# Tuning a minibinder against an alphaproteobacterial cyclic nucleotide-binding protein

The target was a cyclic nucleotide-binding protein from Alphaproteobacteria, possibly a single domain of it.

Target sequence: MQLTLEKILVLKNVPLFAGVPESALSDFIAASEEIAAMVGSDIIKEGEMWSDMYVILQGQVRLHKNGKTFKEFSTNDIFGELGALDPAPSDVTVTATDDTMMFKISGEALYRLMNEHKSLERSIIVSLCRHLRAANAAGLT

Starting binder sequence: NKLKEASTALFWAYLQLKKNAGEVSPELLKKLRKIEEKEFPKVGGNLIGSIEAQRKFLAVLKRAVEKSKNPEKFRRGYEQAKKELEEAEQ

Here is the predicted structure of the unmutated complex.
């Protein structure tokens, strides 16, 4: 209740939720699980089925394999939207590089919320487009 | 369930202190971190302390908030964590 209101305020700082009404944020919170991870904890291990999206409320994670870091995400970033929308075994390990608090939402719940809240669906689509553009830009070099 | 919820509330309150470390006793922050490391094992992908560990953490958290430069800034997080732990004990 009061904690839920505080979570809504925190989520408003996440760019994914810009323009998303508070009713959709409340539904997102209700469908999500809170994950607390100390630095060094693995959130997803290589080979594990990846079917959830994560929203970092505070902290930092890195995506890595064979000692090489491919990507880092920090406070207000999201990751795993591809896995939530199109589940597959993970090609990488995701590890907390700082003490981290996240929301975790299953792909099933995410699809339901996207169907109920077009503003959220639009934000997810834009996020995917931005990631695709970044990947294409990296390939041009 | 209730034990997990209380643990995550404590961890969130600790993260708020850590985010504002310049306003908080470094000694008390280190004490909070050590309790988490030693007494909050990872269960089902999340940190979940026993009732004893959580009460120990809450006591240190209370002290850290009271001795901070601006206790009102952190009071709501502390009170929420306290409330959730009390519910988990029932």
């Amino acid at each position: 209740m009061q904690l839920t209101l505080e979570k809504i305020l925190v989520l408003k700082n996440v760019p994914l939720f810009a323009g998303v009404p508070e009713s959709a944020l409340s539904d997102f919170i209700a469908a999500s699980e809170e994950i607390a991870a100390m630095v060094g904890s693995d959130i997803i291990k290589e080979g594990e089925m990846w079917s959830d999206m994560y929203v970092i409320l505070q902290g930092q994670v890195r995506l890595h394999k064979n000692g090489k870091t491919f990507k880092e995400f920090s406070t207000n970033d999201i990751f795993g939207e591809l896995g939530a929308l199109d589940p597959a075994p993970s090609d990488v390990t995701v590890t907390a590089t700082d003490d981290t608090m996240m929301f975790k939402i299953s792909g099933e719940a995410l699809y339901r919320l996207m169907n109920e809240h077009k503003s959220l669906e639009r934000s997810i689509i834009v996020s995917l487009c931005r990631h695709l553009r970044a990947a294409n830009a990296a390939g041009l070099t | 369930n209730k034990l997990k919820e209380a643990s995550t509330a404590l961890f969130w309150a600790y993260l708020q202190l850590k985010k504002n470390a310049g306003e908080v006793s470094p000694e008390l922050l280190k004490k909070l971190r050590k309790i988490e490391e030693k007494e909050f094992p990872k269960v089902g992908g999340n940190l979940i302390g026993s009732i004893e560990a959580q009460r120990k953490f809450l006591a240190v958290l209370k002290r850290a908030v009271e001795k901070s430069k601006n206790p009102e800034k952190f009071r709501r997080g502390y009170e929420q964590a306290k409330k959730e732990l009390e519910e988990a004990e029932q």

All structures, and the effect of every sequence change, were inferred from computer predictions rather than measured.

## 1. K19Y + E84Q

This mutant had weaker predicted binding than the starting design, which remained the baseline (the best design so far). At the end of binder helix 1, Y19 rested against target Q58 as the lysine had, but binder L15 and Q16 lost their hydrogen bonds to that glutamine. In helix 4, Q84 gave up a marginal contact with target L3. The bulky ring may have disturbed the Q58 site, though neither substitution was tested alone.

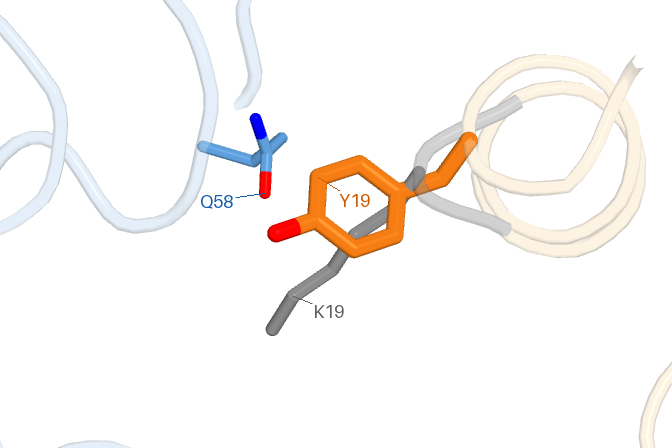
K19Y beside target Q58, with the old side chain in gray, the new one in orange and target residues in blue. Here and below, any dashes link polar atoms that lie close in one sampled model; the text goes by what most predictions agree on, which may be fewer bonds.

## 2. T8K

T8K weakened predicted binding and was dropped. In helix 1, the threonine had hydrogen-bonded to target E34. The lysine lay against that glutamate and bonded to its backbone, without forming a salt bridge. Meanwhile, binder loop residues K42 and N46 lost hydrogen bonds to the backbone of target D42 and A36, which may have outweighed any local gain.

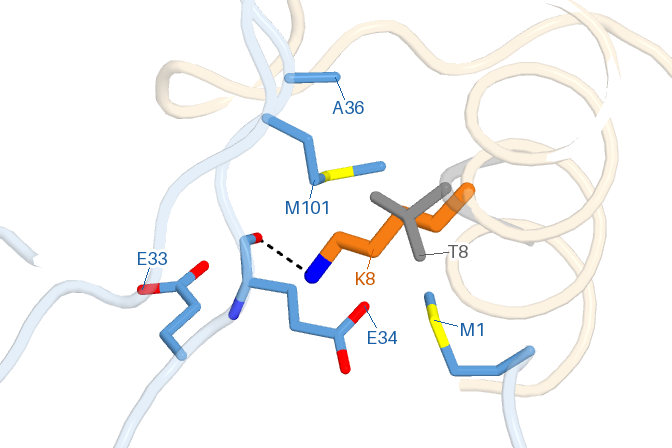
T8K with target M1, E33, E34, A36 and M101.

## 3. L15Y

Predicted binding was far weaker with L15Y, and the leucine stayed. From helix 1, it had nestled against target Q58 and D99, with its backbone hydrogen-bonded to Q58. The mutant could not be reliably placed on the target, perhaps because the space suited a compact aliphatic side chain better than a long, rigid ring.

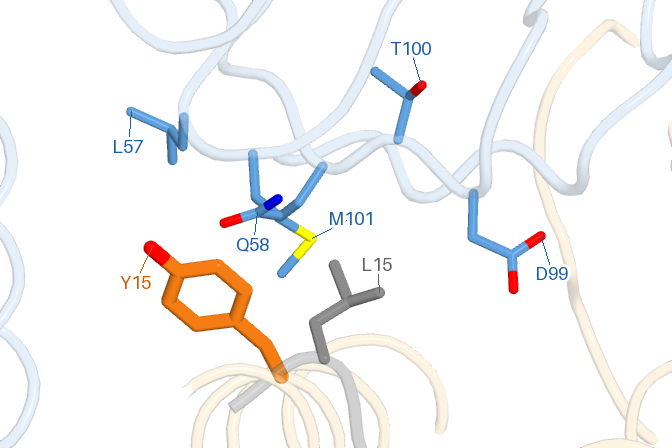
L15Y among target L57, Q58, D99, T100 and M101.

## 4. K42L

The K42L mutant was predicted to bind much more weakly than the baseline and was set aside. In the loop after helix 2, the lysine had donated a hydrogen bond to the backbone of target D42. A leucine side chain cannot do this, and it only grazed target S41. Binder N46 also lost its bond to target A36, suggesting that a branched, nonpolar residue unsettled the loop.

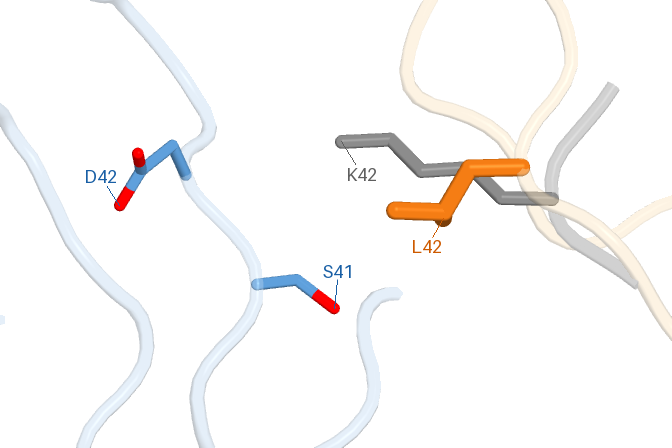
K42L near target S41 and D42.

## 5. N20S

With N20S, predicted binding became stronger, and this mutant became the baseline. Position 20 lay in the loop just after helix 1, where neither asparagine nor serine made a lasting contact with the target. The smaller serine may have suited the turn out of the helix, but the contacts did not explain the gain.

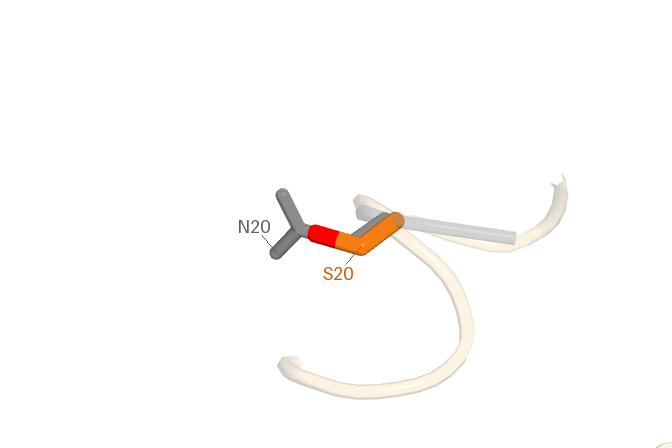
N20S, with no target residue close enough to be drawn.

## 6. W12M + L15Q

This pair made predicted binding far weaker and was discarded. In helix 1, W12 had covered target V10, L57 and M101, while L15 had touched Q58, D99 and M101. The mutant had no dependable binding mode. Methionine lacks tryptophan's broad face, and glutamine brings a polar amide, so either could have spoiled this largely hydrophobic contact.

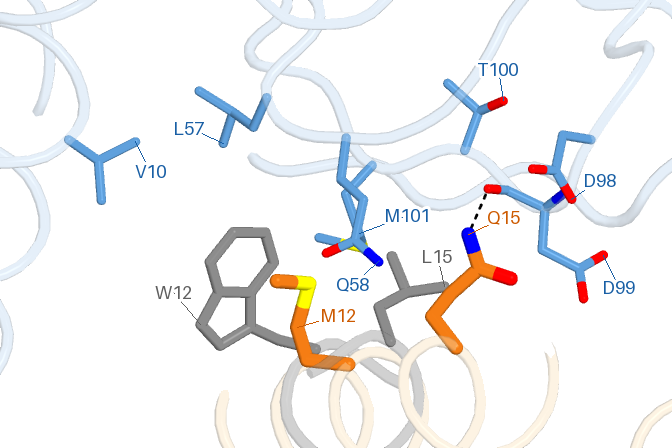
W12M + L15Q with target V10, L57, Q58, D98, D99, T100 and M101.

## 7. K19L

K19L also left predicted binding far weaker, so the baseline was unchanged. The lysine had leaned on target Q58, whereas the mutant's position on the target was too uncertain to interpret. A flexible side chain with a charged tip plausibly suited this polar neighbor better than a branched hydrocarbon did.

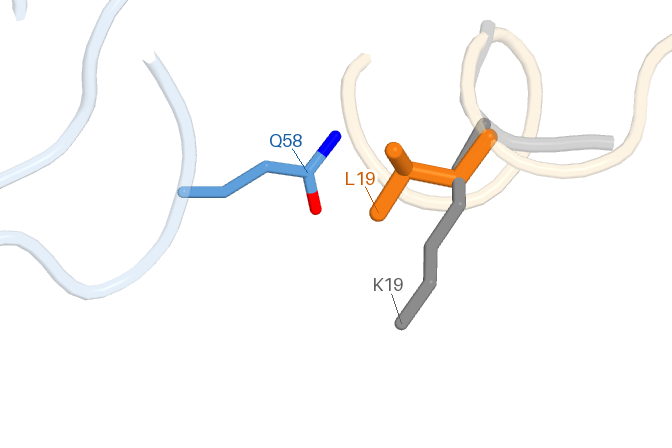
K19L beside target Q58, with the mutant superimposed on the earlier design's pose.

## 8. K42Q

Predicted binding was essentially unchanged by K42Q, and the baseline kept its lysine. The glutamine exchanged the hydrogen bond to the backbone of target D42 for one to the backbone of A36, and it rested on target S41. Binder L47 gained a main-chain bond with target A36, while binder Y14 lost its bond to target D99. A positive charge therefore seemed dispensable at position 42.

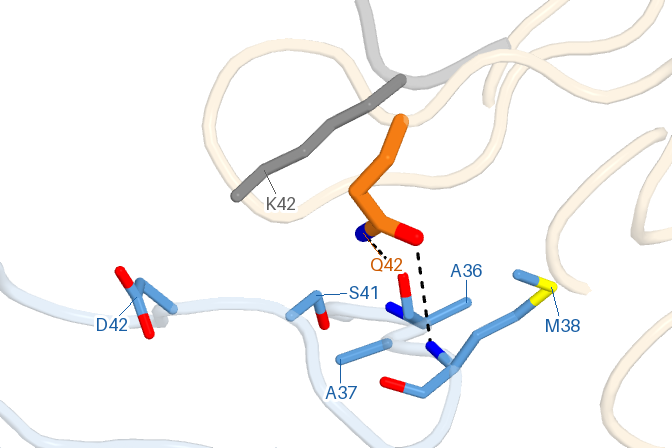
K42Q with target A36, A37, M38, S41 and D42.

## 9. G49I

G49I strengthened predicted binding and was carried forward alongside N20S. Neither residue at this loop position made steady contact with the target, but the preceding stretch found new partners. The backbone of binder V43 hydrogen-bonded to target S41 and to the main chain of M38, and binder G45 paired with the main chain of target A36.

Some contacts disappeared, including hydrogen bonds from binder K4 and Y14 to target E34 and D99. Isoleucine allows far fewer backbone conformations than glycine, so it may have steered the loop into a shape that fitted the edge of the target's strand.

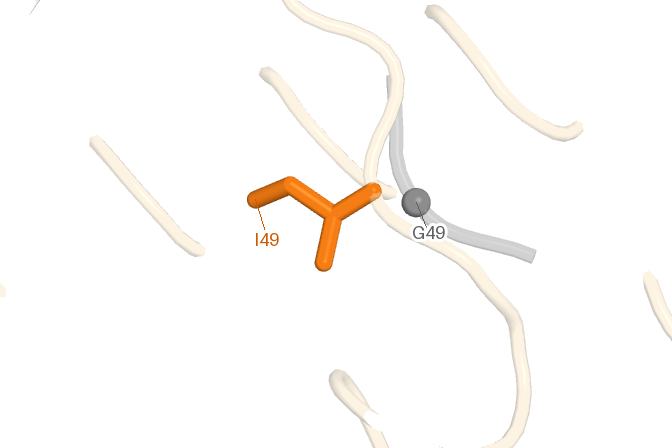
G49I, with no target residue within drawing range.

## 10. E36Y

The E36Y mutant showed weaker predicted binding and was not kept. In helix 2, the glutamate had touched target M38 while sitting close to the similarly charged target D99. Tyrosine removed that repulsion and still touched M38, and binder Y14 regained its bond to D99. However, binder V43 and G45 lost their backbone bonds to the target, suggesting that the ring was accommodated at the loop's expense.

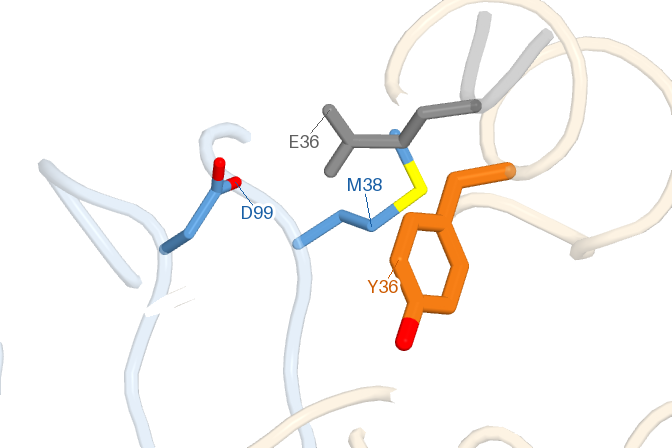
E36Y next to target M38 and D99.

## 11. Y14N

Predicted binding fell with Y14N, so the tyrosine was retained. In the baseline, this helix 1 residue only brushed target D99, and the shorter asparagine had no consistent target contact. Binder F11 picked up a contact with target T100. These small changes did not readily explain the result, though asparagine's low helix propensity may have contributed.

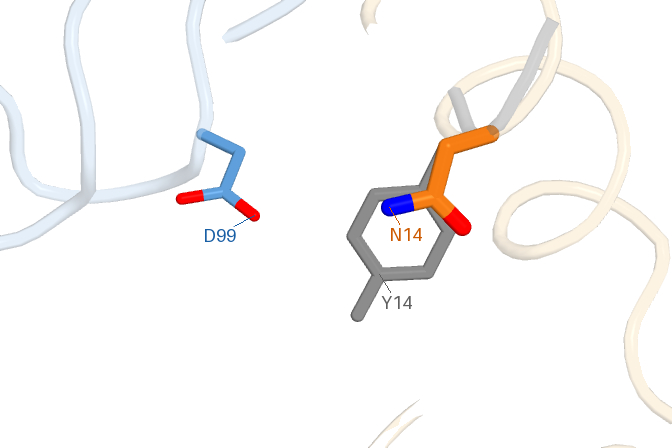
Y14N near target D99.

## 12. K42R

K42R gave weaker predicted binding, leaving the baseline as it was. By this stage the lysine only skimmed target M38 and S41. Arginine settled against M38, as did binder F11, and binder R76 gained a contact with target E6. The contacts offered no clear reason for the decline: keeping the charge and touching more of the target was not enough.

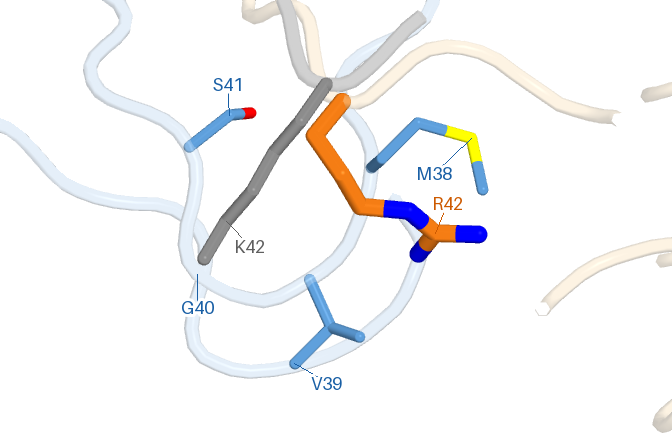
K42R with target M38, V39, G40 and S41.

## 13. T8K + E36K

Together, these substitutions produced stronger predicted binding, and both joined the baseline. Binder K36 kept the contact with target M38 and replaced the repulsion from target D99 with a salt bridge. Binder K8 traded threonine's packing against target E34 and M101 for packing on E34 and a hydrogen bond to its backbone. Binder F11 also reached target M38, while binder K4 stopped packing against target E33.

The charge reversal offered an appealing explanation, especially as T8K alone had weakened predicted binding earlier. But that was on a different baseline, and E36K was never tested alone, so the gain could be assigned only to the pair.

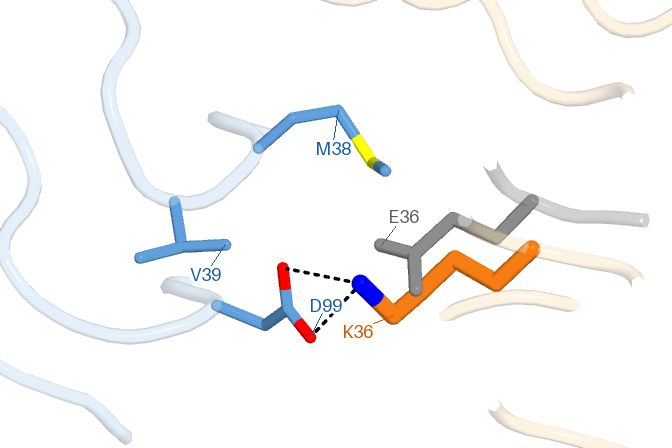
E36K with target M38, V39 and D99.

## 14. K36I + L47P

Predicted binding dropped sharply for this mutant, which was rejected. Binder I36 still touched target M38 but could form no salt bridge with D99. In the loop, P47 lay against target A36 as the leucine had, yet binder V43 and G44 lost their backbone bonds to target M38 and S41. The missing charge, proline's restriction of the backbone, or both could have been responsible.

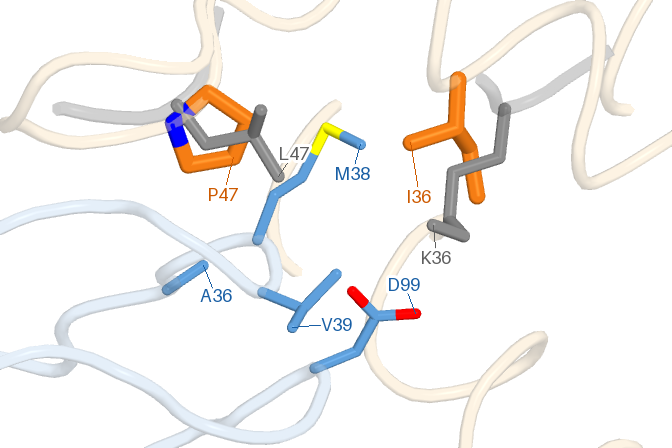
K36I + L47P with target A36, M38, V39 and D99.

## 15. K36Y

Much weaker predicted binding followed K36Y, and the lysine stayed. Tyrosine preserved the contact with target M38 but lost the salt bridge to D99. A renewed hydrogen bond from binder Y14 to D99 evidently did not compensate, and binder V43 and G44 again lost their backbone bonds. This single substitution suggested that K36 both complemented the aspartate and left the loop well seated.

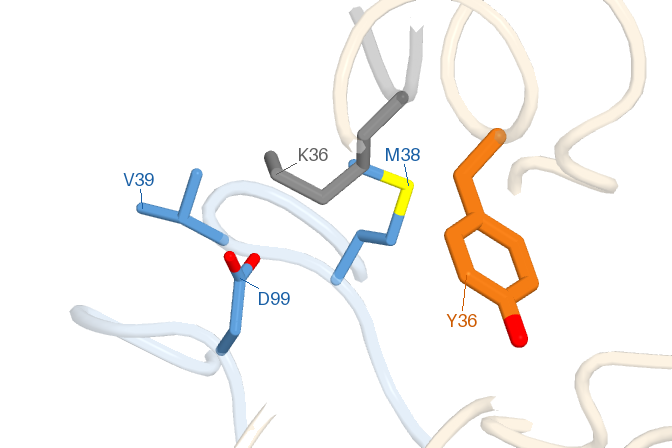
K36Y beside target M38, V39 and D99.

## 16. K19L

On the updated baseline, K19L was again predicted to bind more weakly, though less drastically, and was not adopted. Leucine touched target Q58 as lysine had, but binder L15 and Q16 lost their hydrogen bonds to it. The same bonds had vanished in the mutant containing K19Y, suggesting that lysine fitted beside Q58 without disturbing its other partners.

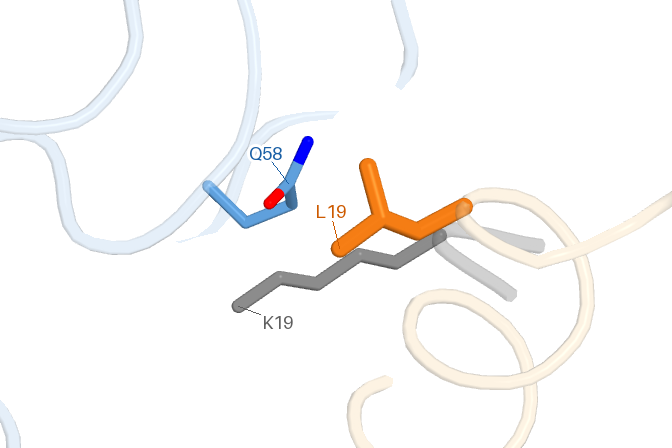
K19L next to target Q58.

## 17. K42Q

Repeating K42Q made no appreciable difference to predicted binding, so the baseline stood. The lysine had only fleeting contacts with target M38, V39 and S41, whereas glutamine rested against M38. Tolerated on two baselines, this slender polar side chain appeared to be a workable substitute in the loop.

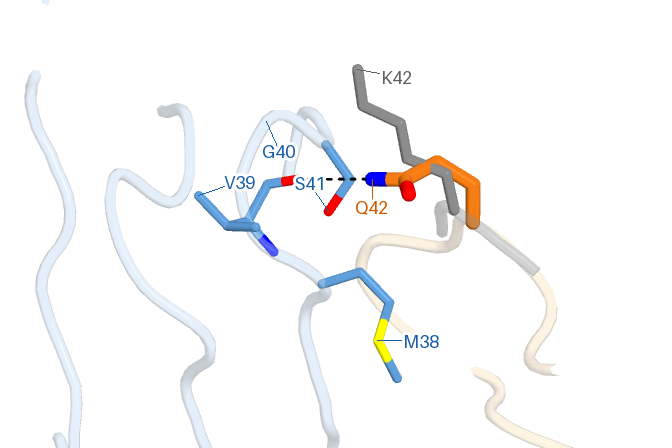
K42Q with target M38, V39, G40 and S41.

## 18. F11N + E84Q

This combination was far weaker in predicted binding and was discarded. From helix 1, F11 had spanned target A36, M38, D99 and M101, while binder E84 had no regular target contact. No reliable complex emerged for the mutant. Replacing a central aromatic ring with a small polar amide was the likelier cause, although the substitutions were not separated.

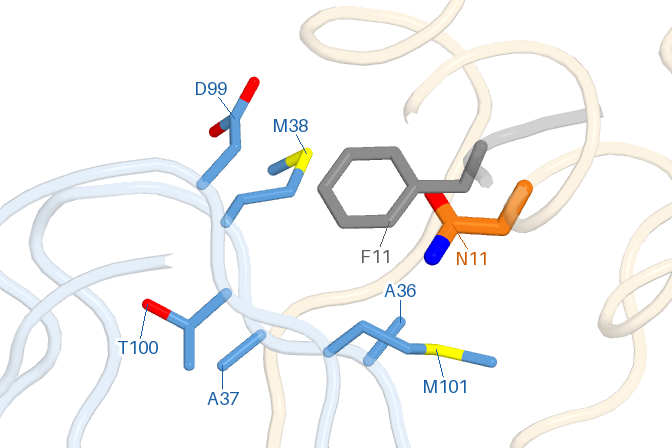
F11N among target A36, A37, M38, D99, T100 and M101.

## 19. K36L + G45M

Predicted binding was much weaker with K36L + G45M, and neither was kept. Binder L36 touched target M38 but lacked the salt bridge to D99, which binder R33 took up instead. In the loop, M45 kept glycine's main-chain bond with target A36 and added contacts with target I35 and I43. Nevertheless, binder V43 lost its backbone bonds, as in the other mutants that replaced K36, so the methionine's own effect remained unclear.

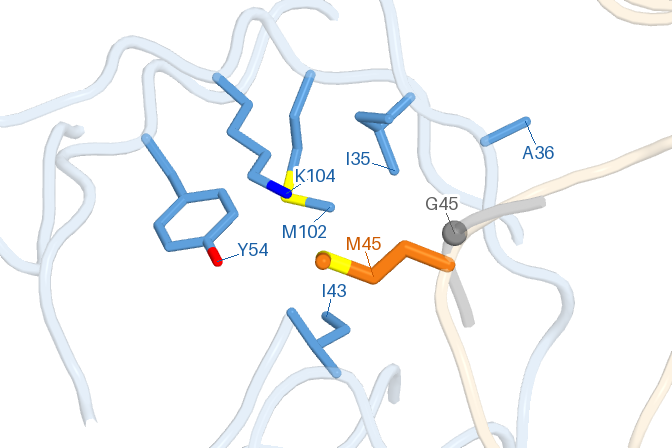
G45M with target I35, A36, I43, Y54, M102 and K104.

## The final design and what this target favors

The best design was mutant 13, carrying T8K + N20S + E36K + G49I. Its modelled interface was confident, and its predicted binding was far stronger than that of the starting design.

Final binder sequence: NKLKEASKALFWAYLQLKKSAGEVSPELLKKLRKIKEKEFPKVGGNLIISIEAQRKFLAVLKRAVEKSKNPEKFRRGYEQAKKELEEAEQ

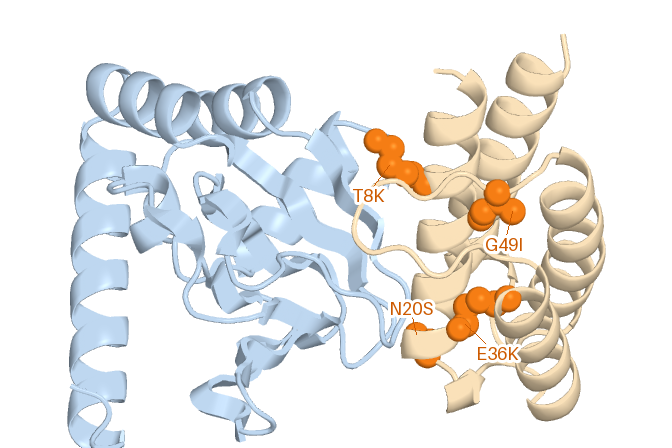
The whole final complex, with the target in pale blue, the binder in pale orange and side chains that differ from the start as orange spheres.

The predictions favored a hydrophobic center on binder helix 1: aromatic F11 over target A36, M38 and M101, aromatic W12 over target L57 and M101, and aliphatic L15 beside target Q58 and D99. Binder Q16 supplied a hydrogen bond to Q58, with K19 alongside. Around this center, the favored design met acidic residues with lysines: binder K4 paired with target E33, K18 with D98 and D99, and K36 with D99. Binder K8 lay against target E34 but was favored only in combination with E36K.

The predictions also favored a loop whose backbone, at binder V43, G44 and G45, bonded to target A36, M38 and S41. Lysine or glutamine suited binder position 42, while S20 and I49 helped without steadily touching the target.

They disfavored tyrosine at binder position 15, asparagine at 14, leucine at 19, and leucine or arginine at 42, as well as mutants that gave up F11 or W12 or put an uncharged, bulky residue at 36. Added side-chain contacts did not rescue predicted binding in any mutant that lost the loop's backbone bonds at V43.